Designing a minibinder against the ribonuclease VapC

The target is VapC, a ribonuclease from Alphaproteobacteria. The binding site is a largely helical, hydrophobic surface bordered by acidic side chains.

Target sequence: MQRWRRCGTAMARINALLDSNVLIAMLVEDHAHHAPSLGLLEIDGPPRFAVAAHSWAETYSTLTRKGGPMPFGFTAEEAWAAIAGVRAMTELAGLTPQQTIETIRSYARDSGIGPRLYDRLIGEAAVAQGCDVIVTWNVTHMRGLFPNLRVETPGEFAIRSA

Starting binder, 80 residues: MVRRIYRRLYEKARKKPSDPKEFRDYIKANRKKFTKKERRILNRFFDAYVALKDKNPDDPGALFLLALLFRLADRLLKRQ

Predicted complex (target, then binder):
Amino acid sequence: MQRWRRCGTAMARINALLDSNVLIAMLVEDHAHHAPSLGLLEIDGPPRFAVAAHSWAETYSTLTRKGGPMPFGFTAEEAWAAIAGVRAMTELAGLTPQQTIETIRSYARDSGIGPRLYDRLIGEAAVAQGCDVIVTWNVTHMRGLFPNLRVETPGEFAIRSA
Amino acid sequence: MVRRIYRRLYEKARKKPSDPKEFRDYIKANRKKFTKKERRILNRFFDAYVALKDKNPDDPGALFLLALLFRLADRLLKRQ
Repeated sequence: MQRWRRCGTAMARINALLDSNVLIAMLVEDHAHHAPSLGLLEIDGPPRFAVAAHSWAETYSTLTRKGGPMPFGFTAEEAWAAIAGVRAMTELAGLTPQQTIETIRSYARDSGIGPRLYDRLIGEAAVAQGCDVIVTWNVTHMRGLFPNLRVETPGEFAIRSA
Repeated sequence: MVRRIYRRLYEKARKKPSDPKEFRDYIKANRKKFTKKERRILNRFFDAYVALKDKNPDDPGALFLLALLFRLADRLLKRQ
């Protein structure tokens, strides 16, 4: 289909897809991983980073949470401002609605359950964008799910990109 | 507590150079305090700020991005 090639083949490759836990660390100043996460945007070149649409939604939900183990308590305005600012430095990625349903079916076929579905969705978004690198703080789980993708922490990515 | 930190950044950002001429003057005034690489990074943040502001003038994301820019600039100035 000619339309599938207009955006993807006309632009340079996406160097990495960022997981929501990297975005959260990047946006929360007293987060233990803040400095290396924000440091991704400070790499010269620069690398081209993408974020899946559902990862932005997860980031908003997490930042605005008032209770639970890690309540960041952002107001709606604060969370949107932070997301909008960082989005200006990244590219939007995602699965089509059909690809999302197909991912769920494939996950079920593999006997997948529970919230690891969202990790599967991130990896499938990376594949769909032609990106073979995922940057995340949750490397153990992600590496197990996608042995054919490079999965790195922000620190590892920065070292390799230097 | 996190909200307080971001509010402080917003307050500071309102007082920072926010148009292209003012930013160029800021970079010129501090030219010897930044490496060439650091100036490229700061200019990239500012270009993204300008693009966001032009596209969505009422979007608070522009002010947040300007705040991140000057937080970075201040950190670079303090490293000696």

The binder's helices 3 and 4 cover the target's Leu27, Leu41, Ala82, Gly85 and Met89, while helix 1 lies against Phe74. Binder arginines pair with the target's Glu29, Glu42, Asp44 and Glu78. All structures and binding changes here come from computation, not observation. Each variant is made from the working design, the best so far, and compared with it.

Q: Is predicted binding lost with V2I+I5L+Y6F+L65V?

A: No, it's roughly preserved, and the working design stays. Ile2 additionally reaches the target's Phe72, while Val65 keeps Gly85 but loses Met89. Without the tyrosine hydroxyl, Phe6 cannot hydrogen bond to the target's Leu27 and Val28 backbone, though it still meets Phe74. Gains and losses may cancel.

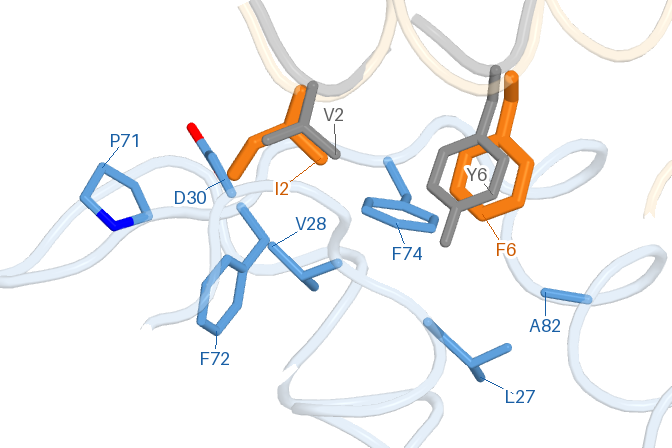
Y6F and V2I near the target's Leu27, Val28, Phe72 and Phe74, with old side chains gray, new ones orange and target residues blue. Each close-up shows one of several predicted models, with close polar atoms joined by dashes; the text goes by what most predictions agree on, which may be fewer bonds.

Q: Is R7S+R40G+D59N+L65G predicted to bind less well than the working design?

A: Yes, much weaker binding is predicted, and the binder cannot be placed reliably. The edits remove arginines that paired with the target's Glu78 and Asp44, and a leucine that covered Gly85 and Met89. The glycines may also loosen the binder's helices.

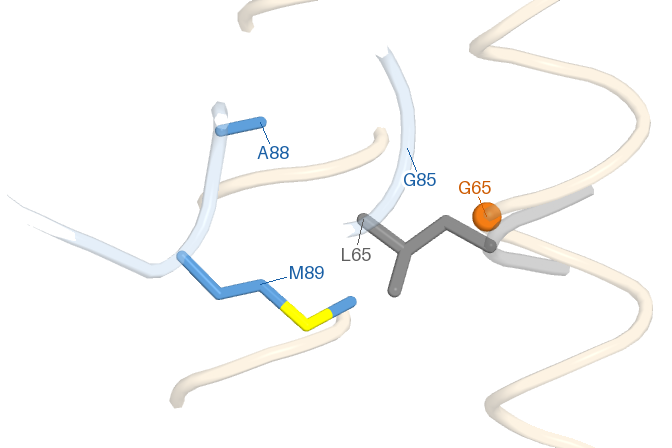
L65G beside the target's Gly85, Ala88 and Met89.

Q: Is modelled binding diminished in the R40K+P60Y+L65V variant?

A: Yes, sharply. Lys40 keeps the salt bridge to the target's Asp44, but Tyr60 gives up proline's contacts with Trp80 and Ala81 for Glu77. Since L65V appeared in a neutral variant, the bulky tyrosine is a likelier culprit.

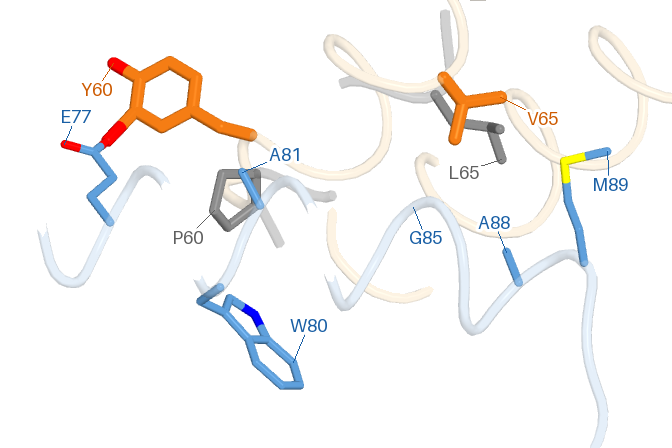
P60Y and L65V near the target's Glu77, Trp80, Ala81, Gly85 and Met89.

Q: Is predicted binding lost with I5V+K37I+G61N?

A: Yes, it declines steeply, leaving the arrangement uncertain. The binder's Gly61 lay just off the target's Ala81, Ala84 and Gly85, where asparagine may not fit. Ile37 also removes a positive charge beside the target's Asp44.

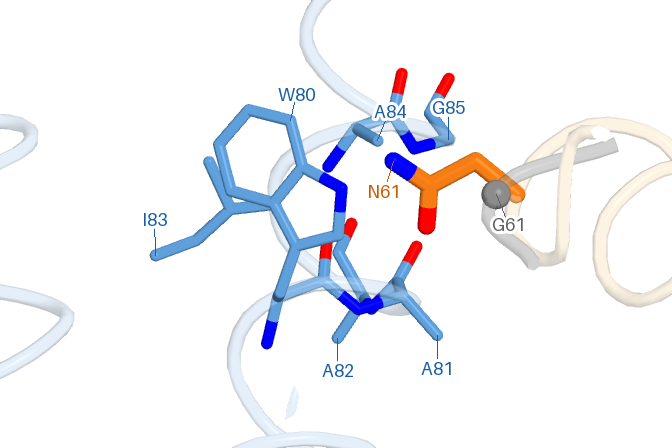
G61N, overlaid on the earlier pose, near the target's Ala81, Ala84 and Gly85.

Q: Would Y6F+Y10W+A48R be expected to bind less well?

A: Yes, far weaker binding is expected. Phe6 again loses its hydrogen bonding, while Trp10 settles against the target's Glu77, Glu78 and Ala81. Arg48 puts a charge against hydrophobic Met89, which may outweigh the added contact.

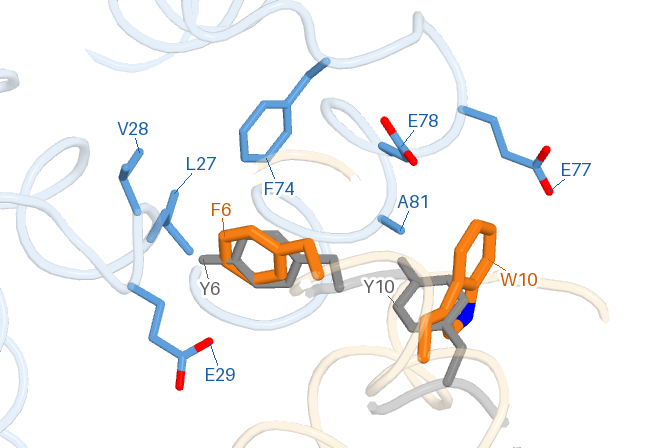
Y6F and Y10W near the target's Leu27, Phe74, Glu77 and Glu78.

Q: Is computed binding diminished in the R3H+I41A+R44N+R71T variant?

A: Yes, greatly. His3 stays beside the target's Gly73 and Phe74, but Asn44 only grazes Pro46. Thr71 touches the target's Leu38 while giving up arginine's salt bridge to Glu29 and hydrogen bond to His34, plausibly a costly trade.

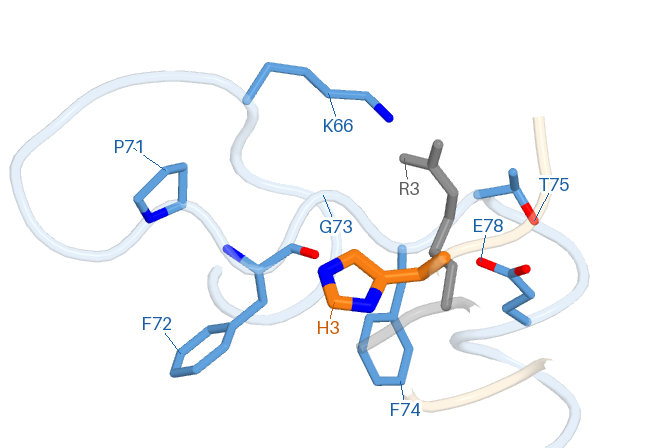
R3H beside the target's Phe72, Gly73, Phe74 and Glu78.

Q: Is predicted binding lost with F45L+L52V+P60W+G61M?

A: Yes, it falls heavily, and no dependable complex emerges. Leu45 and Val52 shrink side chains that rested on the target's Leu41, Met89 and Ala88. Trp60 and Met61 add bulk near the target's Ala81, where room is probably scarce.

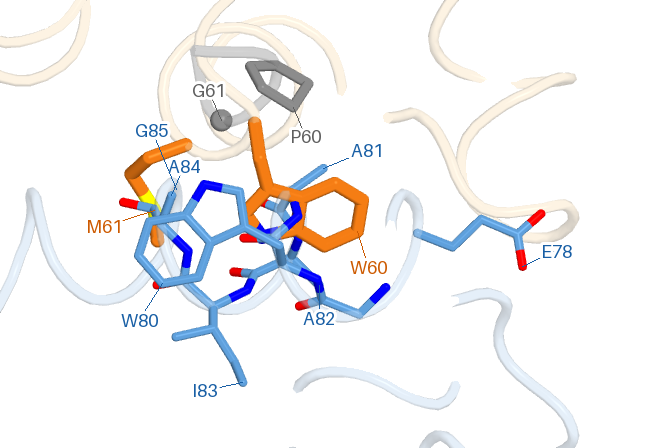
P60W and G61M, overlaid on the earlier pose, near the target's Trp80, Ala81 and Gly85.

Q: Is A48S+D59E+L65F predicted to bind less well?

A: Yes, much weaker binding is predicted, with the binder's position in doubt. Ser48 brings a polar group toward the target's Ala88 and Met89, and Phe65 may crowd Gly85. Glu59 lengthens the side chain that hydrogen bonded to the target's Trp80.

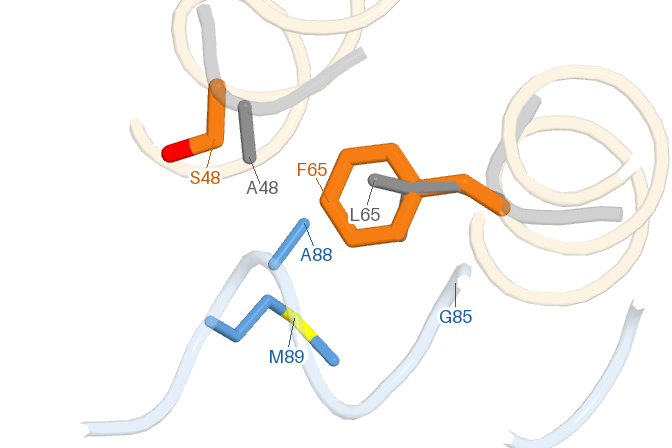
L65F and A48S near the target's Gly85, Ala88 and Met89.

Q: Is modelled binding diminished in the R7L+R44E+L65F+R75Y variant?

A: Yes, severely, and no placement is trustworthy. The arginines that paired with the target's Glu78 and Glu42 are gone, and the binder's new Glu44 puts negative charge near an already acidic edge. Poorer charge matching is a reasonable suspect, as is Phe65.

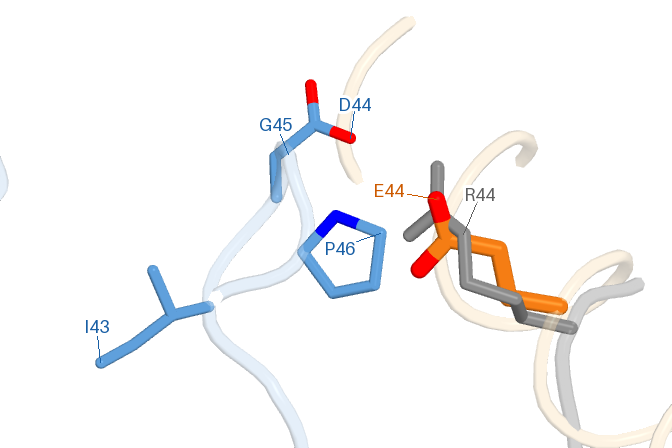
R44E, overlaid on the earlier pose, near the target's Asp44 and Pro46.

Q: Is predicted binding lost with R7Q+L52Q+F64L?

A: Yes, predicted binding declines. Gln7 drops the salt bridge to the target's Glu78, and Gln52 only brushes Ala88. Leu64 touches the target's Ala82 and Gly85 but no longer Leu27 or Ala81, suggesting that it underfills this hydrophobic patch.

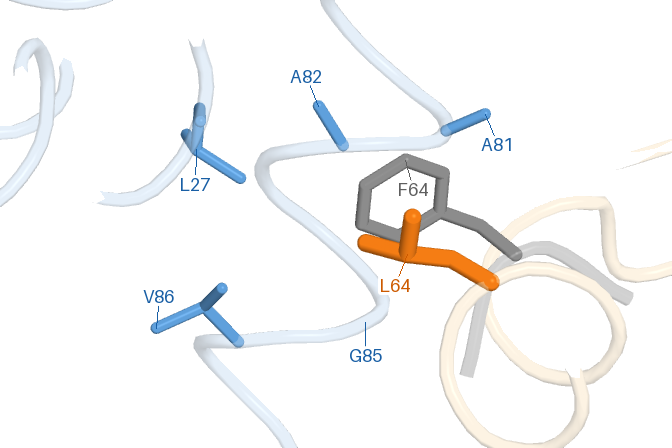
F64L among the target's Leu27, Ala81, Ala82 and Gly85.

Q: Would R7M+K37L+D59F+R71E be expected to bind less well?

A: Yes, far weaker binding is expected, and the geometry is unresolved. Glu71 replaces the partner of the target's Glu29 with a like charge, probably causing repulsion. Met7 and Leu37 remove more positive charge, and Phe59 cannot keep the hydrogen bond to the target's Trp80.

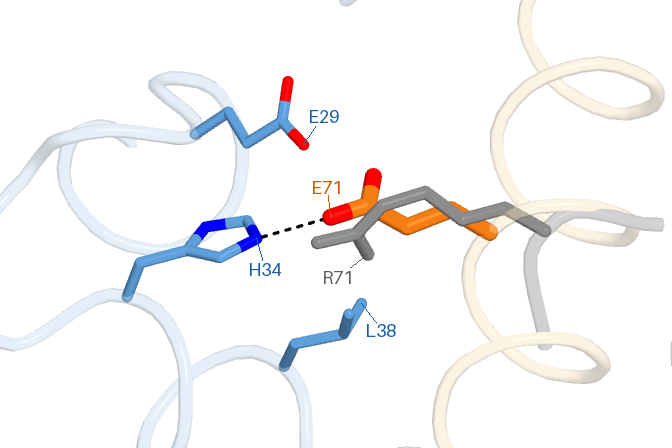
R71E beside the target's Glu29, His34 and Leu38.

Q: Is computed binding diminished in the E11A+A48V+L68M variant?

A: No, it is enhanced, and this becomes the working design. Val48 nestles against the target's Ala88 and Met89, which alanine hardly reached, and Met68 finds Val86, where leucine had no lasting contact. Ala11 stays off the interface but removes a negative charge. Fuller hydrophobic packing may explain the gain, which comes despite the binder's Asp59 losing its bond to the target's Trp80.

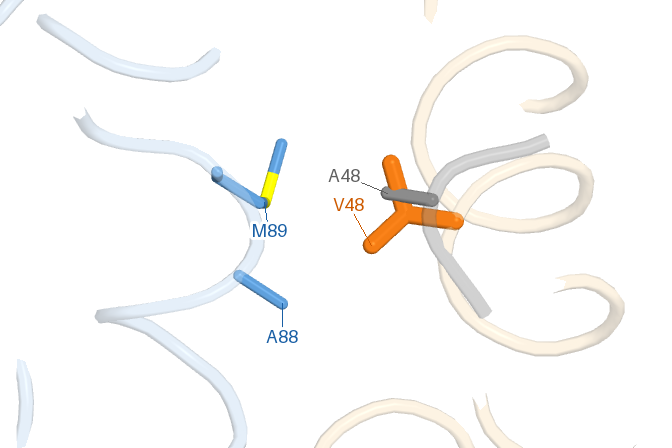
A48V against the target's Ala88 and Met89.

Q: Is predicted binding lost with V2I+K53Y+M68A+R75K?

A: Yes, it drops steeply, without a reliable arrangement. Binder positions 2 and 53 had no persistent contact in the working design. The likelier causes are Ala68, too short to replace methionine against the target's Val86, and Lys75, which may pair less well with Glu42.

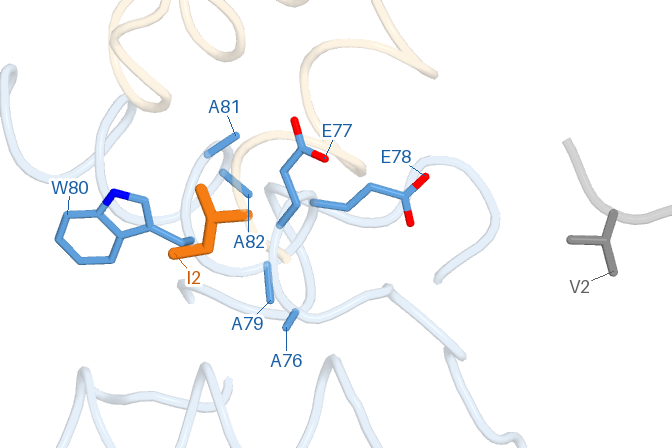
V2I, overlaid on the earlier pose, with the target's Glu77, Glu78 and Ala81.

Q: Is L52E+P60L+F64W predicted to bind less well?

A: Yes, much weaker binding is predicted. Trp64 extends beyond phenylalanine's contacts with the target's Ala81 and Ala82 to Leu27, Gly85 and Val86. However, Glu52 sets a charge against the target's Ala88, and Leu60 replaces proline and reaches toward Glu77. Either could mask a benefit.

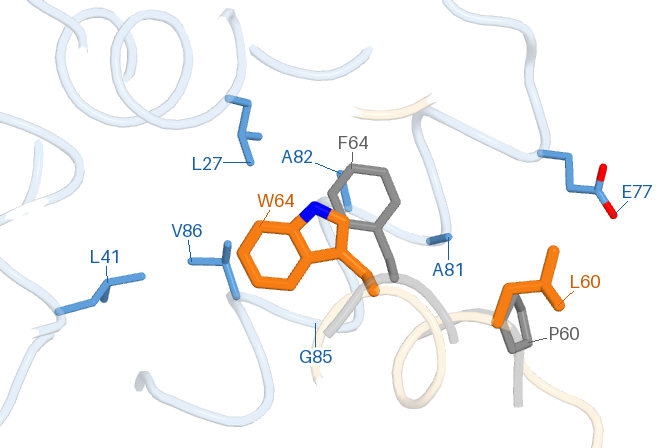
F64W and P60L near the target's Leu27, Glu77, Ala81 and Val86.

Q: Is modelled binding diminished in the I5T+I41V+F64W+L65V variant?

A: No, it is enhanced, and this becomes the working design. The binder shifts, and Trp64 spans the target's Leu27, Leu38, Leu41, Ala82, Gly85 and Val86. Val65 sits on the target's Gly85, Val41 adds Asp44 to its Glu42 contact, and Thr5 rests on Glu29. The tryptophan looks important, but its mixed showing suggests that the accompanying edits matter.

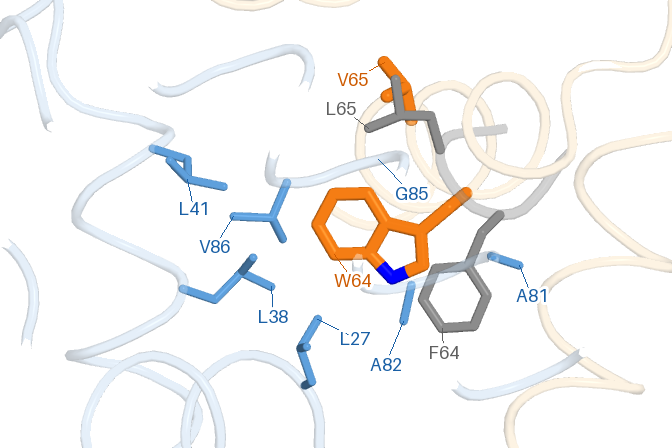
F64W and L65V among the target's Leu27, Leu38, Leu41, Gly85 and Val86.

Q: Is predicted binding lost with R3Q+R7I+V48L+R71Y?

A: Yes, predicted binding declines, so the working design stays. Gln3 loses the salt bridge to the target's Glu78, although Ile7 now touches that residue. Tyr71 keeps the hydrogen bond to the target's His34 but cannot pair charges with Glu29. Leu48 retains valine's contacts, while Trp64 slips off the target's Leu38 and Leu41. Lost charge pairs and looser packing may both contribute.

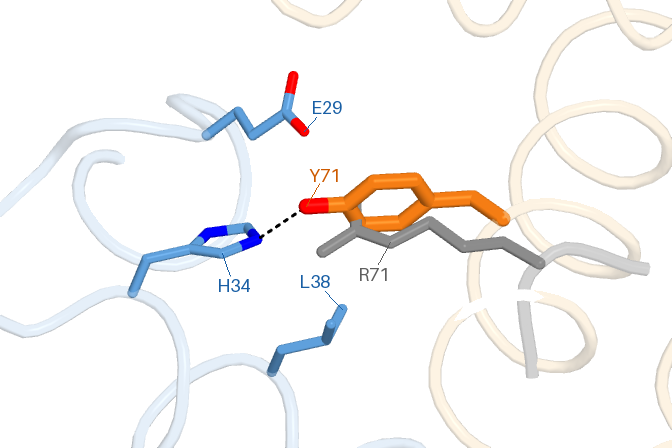
R71Y beside the target's Glu29, His34 and Leu38.

The best design carries E11A+A48V+L68M and I5T+I41V+F64W+L65V. It is predicted to bind far better than the starting binder, with a confidently modelled interface.

Final sequence: MVRRTYRRLYAKARKKPSDPKEFRDYIKANRKKFTKKERRVLNRFFDVYVALKDKNPDDPGALWVLAMLFRLADRLLKRQ

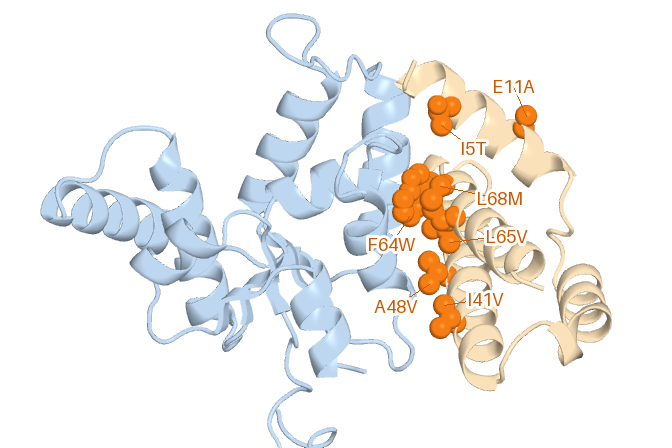
The final complex, with the target pale blue, the binder pale orange and side chains that differ from the start as orange spheres.

What does this target want? Edits always came in groups, so individual preferences are inferences. The predictions favor a well-filled hydrophobic center: a large aromatic at binder position 64, with valine at 65 over the target's Gly85 and methionine at 68, finally against Leu38. The binder's Phe45, Val48 and Leu52 supply nonpolar cover for the target's Leu41, Ala88 and Met89.

Around that center, the predictions favor arginines at binder positions 3, 40, 71 and 75, facing the target's Glu78, Asp44, Glu29 and Glu42, respectively. The binder's Tyr6 adds a hydrogen bond to the target's Leu27 backbone, though phenylalanine is tolerated there in one combination.

The predictions disfavor stripping or reversing the positive rim, placing polar or charged side chains at binder positions 48 and 52, enlarging Pro60 or Gly61, and putting glycine or phenylalanine at 65.